Sequential mutation of a minibinder against a PTS sugar transporter subunit IIA

The target was a PTS sugar transporter subunit IIA from Clostridium, a component of the bacterial system that couples sugar uptake to phosphorylation. The chain studied may be one domain of a longer protein.

Target sequence: MDISKLINVHTIKLELEAKDKIDVISQLADMLDKDGTLKDKDRFIQDVLDREKEYTTGVGREIAIPHGKSEGVKSTSIALARLKNSVDWKSLDDNPVKLVFLLAVKKEDECEMHLRILSKIAVNLMEDEFVERLFTAKDEEEILKIINQIN

The site combined helical and loop residues of the target with one strand residue, His67. Its nonpolar surface included Val59, Ile65, Leu115, Leu118, Ala122, Leu125 and Met126, and charged residues lay among and around these: Arg51, Glu54, Arg61, Glu112, Arg116 and Asp128. The binder was an 86-residue minibinder that met this surface mainly through its second helix, with a smaller contribution from its third.

Starting design: SIEERRAELIKEIKDLLKELMEKITKLLKEGKITKKEFEKFRHRIFLHAFLLENIIMVDDVKISVKELEELLARVKSIRKEIEAKE

No binding was measured at any stage; the complexes are computed models, and every outcome below is a prediction. Each trial was compared with the best design so far, called the template.

1. Tryptophan in place of Phe50 and tyrosine in place of Met57 were tried together on the second helix of the binder. Predicted affinity fell sharply, and the template was kept. Phe50 had packed against the target's Thr57, Val59, Ile65, His67 and Leu118, and Met57 against its Arg51 and Glu54. Neither new side chain could be placed with confidence in the model. The larger tryptophan may not have fitted where phenylalanine did, but the trial could not divide the loss between the two mutations.

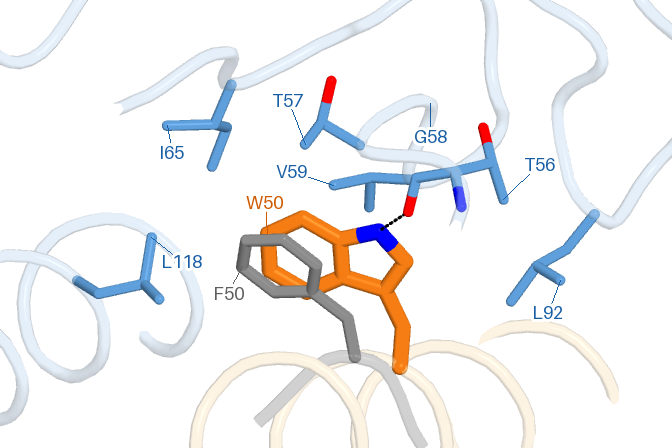
Tryptophan (orange) in place of the binder's Phe50 (gray), with target residues including Val59, Ile65 and Leu118 in blue. These views use one predicted model apiece and draw its polar contacts as dashes; the description keeps to bonds found in a majority of the models.

2. Methionine in place of Ile63, on the third helix of the binder, left predicted affinity essentially unchanged, and the template stood. Ile63 had touched Cys111 and Glu112 of the target; methionine kept the contact with Glu112 but not the one with Cys111. Both side chains are nonpolar and of similar bulk, which may be why the exchange cost so little.

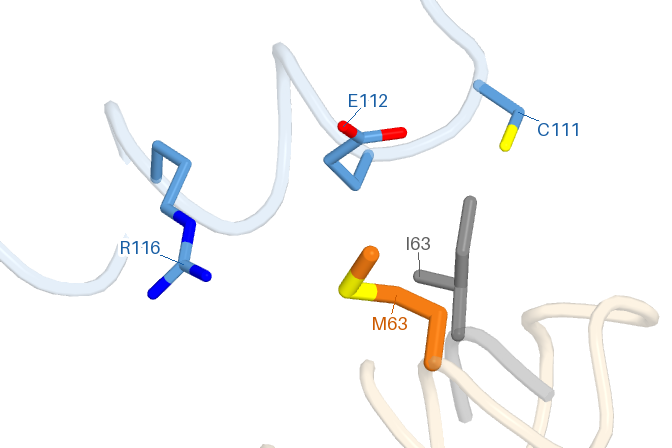
Methionine in place of the binder's Ile63, drawn with Cys111, Glu112 and Arg116 of the target.

3. Aspartate in place of Asn54, on the second helix, was expected neither to help nor to hurt, so the template was not replaced. The asparagine had hydrogen-bonded to the target's Arg51 and His67 while resting against Leu118. Aspartate kept the hydrogen bond to His67 and the contact with Leu118, and formed a salt bridge with Arg51. The negative charge suited the arginine, yet the new salt bridge brought no visible gain in the prediction.

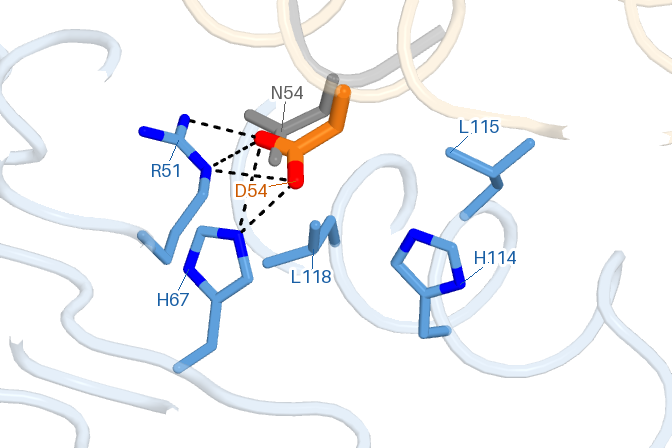
Aspartate in place of the binder's Asn54, drawn with target residues including Arg51, His67 and Leu118.

4. Glycine in place of Leu47, in the middle of the second helix, was predicted to hurt badly, and the template was retained. Leu47 had packed against Val59, Ala122, Leu125 and Met126 of the target; glycine made only a marginal contact with Met126. Contacts nearby shifted as well: the binder's Lys40 no longer met Asp128, Arg44 no longer met Met126, and Phe50 exchanged Leu118 for Ala122. The likeliest reason is that glycine, having no side chain, left this nonpolar patch uncovered.

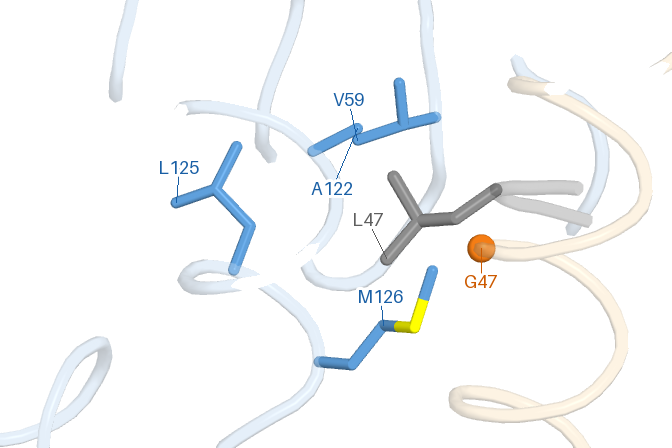
Glycine in place of the binder's Leu47, drawn with Val59, Ala122, Leu125 and Met126 of the target.

5. Histidine in place of Phe50 and alanine in place of Leu51 were introduced together, at neighbouring positions of the second helix. Predicted affinity fell by a large margin, and the template remained in use. Before the change, Phe50 had met the target surface listed in trial 1, and Leu51 had covered Leu118, Ser119 and Ala122. The model gave no reliable placement for either replacement. Histidine is more polar than phenylalanine and alanine is much smaller than leucine, so either could have contributed; the pair was not separated.

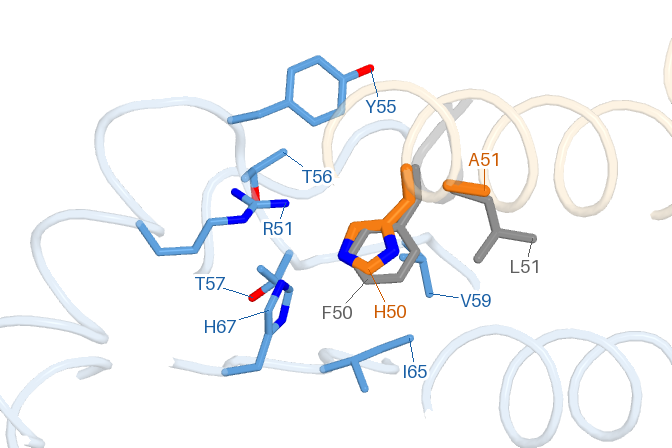
Histidine in place of the binder's Phe50 and alanine in place of Leu51, drawn with target residues including Thr57, Val59, Ile65 and His67.

6. Glycine in place of Ile55, towards the end of the second helix, sharply lowered predicted affinity, and the template did not change. Ile55 had packed against the target's Leu115, a contact that glycine all but lost. The binder's Val58 moved from Leu115 to His114, its Val61 also reached His114, and its Ile63 gained Leu115 while losing Cys111; Met57 no longer met Arg51. These new contacts evidently did not compensate in the prediction, probably because Leu115 had lost a bulky nonpolar partner.

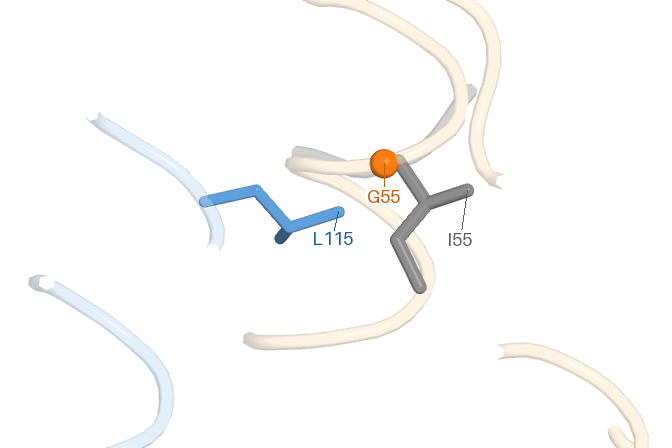
Glycine in place of the binder's Ile55, drawn with Leu115 of the target.

7. Serine in place of Asp60, in the loop between the second and third helices, made no real difference to predicted affinity, and the template was carried on unaltered. Asp60 had made only a slight contact with the target's Cys111, and serine made no lasting one. The binder's Glu67 also lost its contact with Leu115 in this model. A residue that contributed so little at the interface probably had little to lose.

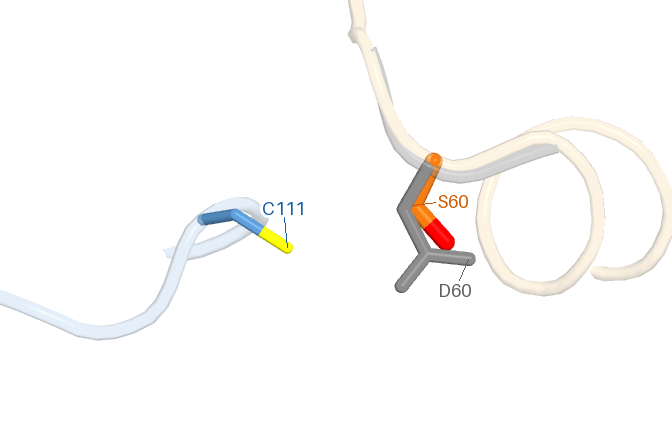
Serine in place of the binder's Asp60, drawn with Cys111 of the target.

8. Glutamine in place of Leu47 returned to the position tested in trial 4. Again predicted affinity dropped steeply, and the template was kept. Where leucine had packed against Val59, Ala122, Leu125 and Met126, the glutamine side chain had no dependable position in the model. Glutamine is longer than leucine but polar, so the result suggests that filling space was not enough here and that the side chain also had to be nonpolar.

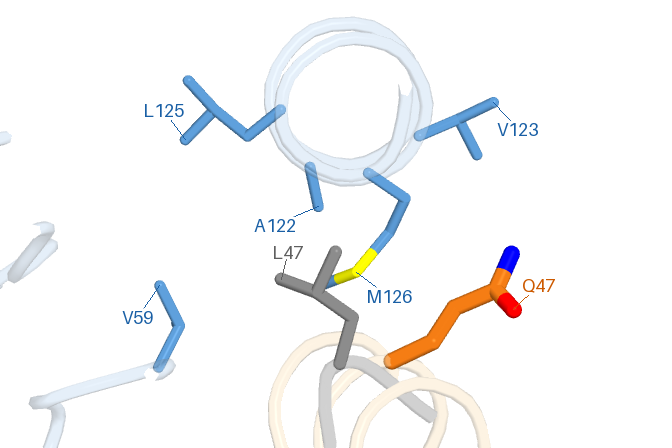
Glutamine in place of the binder's Leu47, drawn with target residues including Val59, Ala122, Leu125 and Met126.

9. Glutamine in place of Glu53, on the second helix, was predicted to be neutral, and the template stayed as it was. Glu53 had rested against Tyr55 of the target, and glutamine did the same. The two side chains are nearly equal in size and differ chiefly in charge, which suggests that the negative charge mattered little beside this tyrosine.

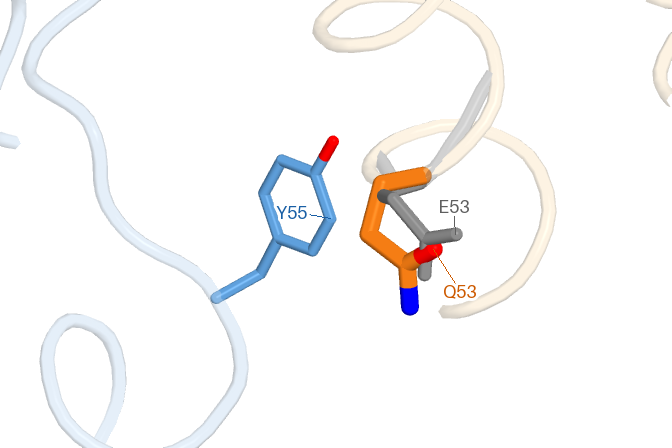
Glutamine in place of the binder's Glu53, drawn with Tyr55 of the target.

10. Phenylalanine in place of Glu67, on the third helix, raised predicted affinity plainly, and the mutated design became the template. The glutamate had packed only against Leu115 of the target. Phenylalanine kept that contact and added Glu112 and Arg116. A plausible reason is that a large aromatic side chain suited the nonpolar Leu115 better than a charged one, while covering more of the surface around it.

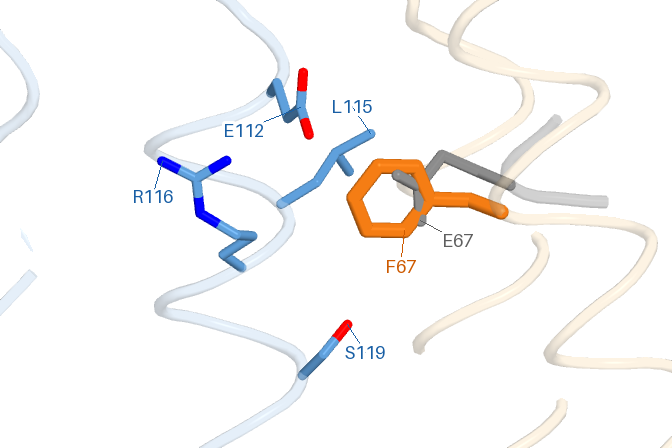
Phenylalanine in place of the binder's Glu67, drawn with Glu112, Leu115, Arg116 and Ser119 of the target.

11. Threonine in place of Lys40 and threonine in place of Ala49, both on the second helix, were added together to the template carrying Phe67. Predicted affinity rose again, by a clear step, and both mutations were carried forward. Lys40 had formed a salt bridge with Asp128 of the target; Thr40 instead hydrogen-bonded to both Asp128 and Arg61. Position 49 made only a faint contact with Tyr55 before and after. The contacts therefore point to position 40, perhaps because removing the lysine's positive charge eased matters near Arg61, but the two mutations were never tested apart.

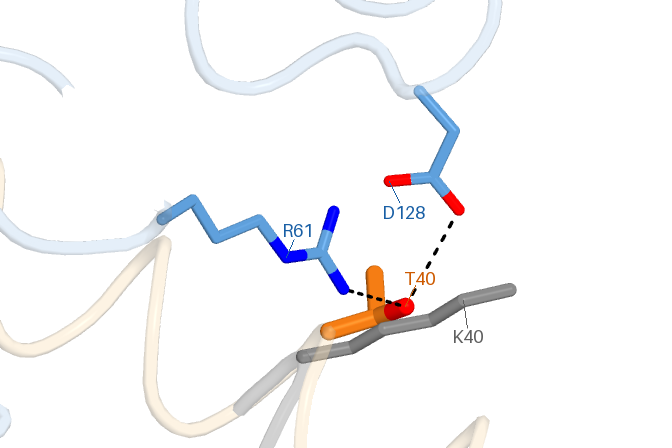
Threonine in place of the binder's Lys40, drawn with Arg61 and Asp128 of the target.

12. Valine in place of Ile63 brought no appreciable change in predicted affinity, and the template was left alone. Like isoleucine, valine touched Cys111 and Glu112 of the target. With the methionine of trial 2, this made two nonpolar replacements tolerated at the position, which suggests that the exact shape of the side chain was not critical.

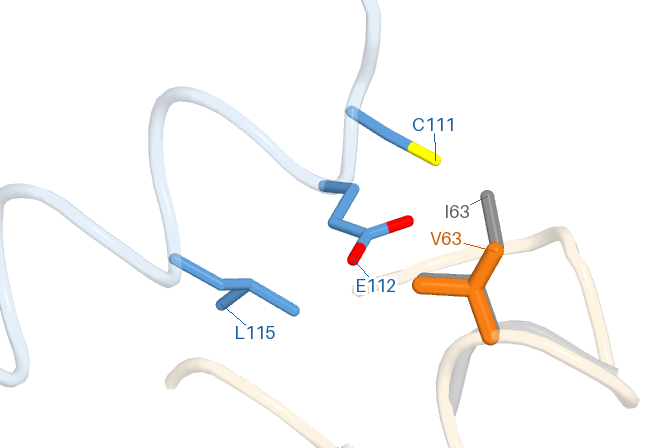
Valine in place of the binder's Ile63, drawn with Cys111, Glu112 and Leu115 of the target.

13. Alanine in place of Glu8, on the first helix, also left predicted affinity about level, with no change of template. Neither the glutamate nor the alanine had a lasting contact with the target. The position lay outside the modelled interface, so a neutral result was unsurprising.

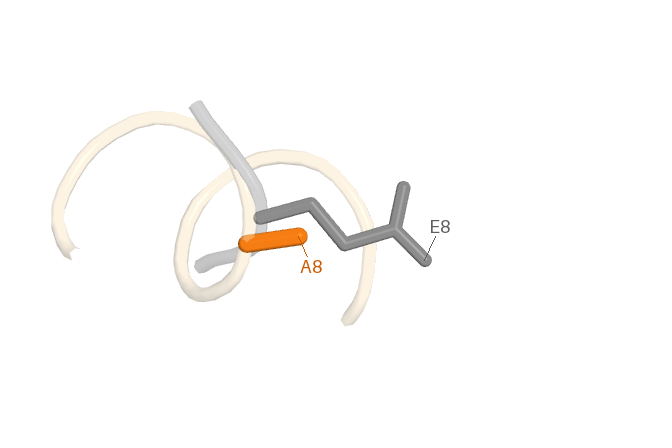
Alanine in place of the binder's Glu8, with no target residue close enough to be drawn.

14. Glutamine in place of Phe50 tested this position alone. Predicted affinity fell heavily, and the template was kept. Glutamine gained hydrogen bonds to Arg51 and to the backbone of Thr56 on the target and still met Thr57, Val59 and Ile65, but it lost the contacts with His67 and Leu118. Elsewhere, the binder's His43 gained contacts with Val59 while Thr40 lost its hydrogen bond to Arg61. The new polar contacts apparently could not replace the nonpolar, aromatic surface of phenylalanine.

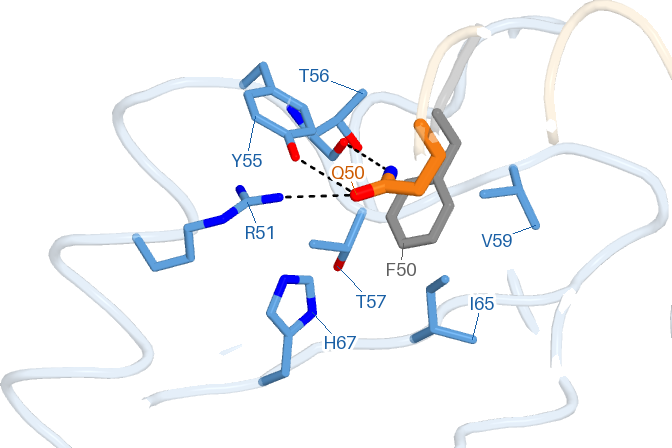
Glutamine in place of the binder's Phe50, drawn with target residues including Arg51, Thr56, Val59 and His67.

15. Methionine in place of Phe67, the residue introduced in trial 10, was expected to hurt, though less severely than the changes at Phe50; the template kept its phenylalanine. Methionine held on to Leu115 of the target but lost Glu112 and Arg116, and the neighbouring Lys66 of the binder lost its salt bridge with Glu112. Methionine is nonpolar too, so the broader aromatic ring may have been what counted.

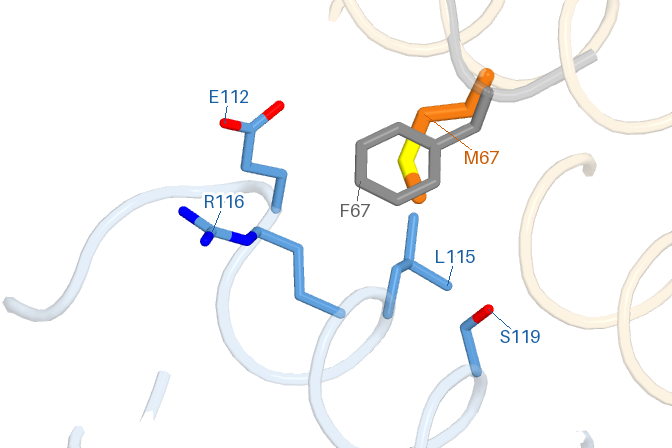
Methionine in place of the binder's Phe67, drawn with Glu112, Leu115, Arg116 and Ser119 of the target.

16. Asparagine in place of Glu39 and glutamate in place of Asn54, both on the second helix, were combined. Predicted affinity was practically unaltered, and neither mutation was adopted. Position 39 made only a slight contact with the target's Arg61 in either form. Glu54 formed a salt bridge with Arg51, hydrogen-bonded to His67 and packed against His67 and Leu118, much as aspartate had in trial 3. Once more, an added charge pairing gave no predicted benefit, although the two mutations were not separated.

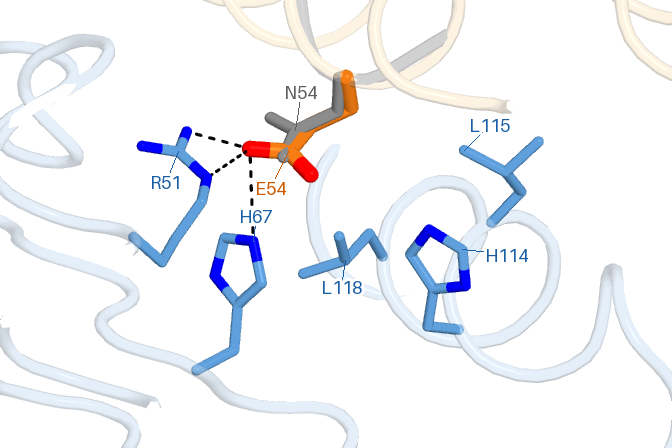
Glutamate in place of the binder's Asn54, drawn with target residues including Arg51, His67, Leu115 and Leu118.

The best design was therefore the template left by trial 11, with Thr40, Thr49 and Phe67. Its predicted affinity was far higher than that of the starting design.

Final design: SIEERRAELIKEIKDLLKELMEKITKLLKEGKITKKEFETFRHRIFLHTFLLENIIMVDDVKISVKFLEELLARVKSIRKEIEAKE

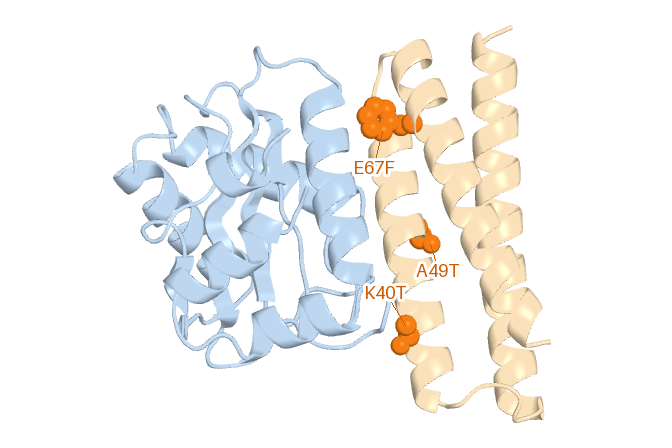
The whole final complex, with the target in pale blue, the binder in pale orange and the side chains that differ from the start as orange spheres.

Taken together, the predictions favoured a binder whose second helix presents nonpolar side chains to this target. Position 47 needed a bulky nonpolar residue over Val59, Ala122, Leu125 and Met126, since both glycine and glutamine were costly. Position 50 called for phenylalanine: glutamine alone was heavily penalised, and tryptophan and histidine fared no better, though each came with a second mutation. Position 55 favoured a nonpolar side chain against Leu115 over glycine, the only alternative tried. On the third helix, position 67 was best served by phenylalanine, ahead of methionine and glutamate.

Other positions were more forgiving. Position 63 accepted isoleucine, valine or methionine, and position 54 accepted asparagine or an acid facing Arg51 and His67. Threonine at position 40, between Arg61 and Asp128, was favoured only in company with Thr49, so its own share remains uncertain, as do the separate effects at positions 51 and 57. What the predictions advise against is opening a gap or placing a polar side chain at the nonpolar centre of the site, and relying on a new hydrogen bond or salt bridge to repay lost nonpolar contact.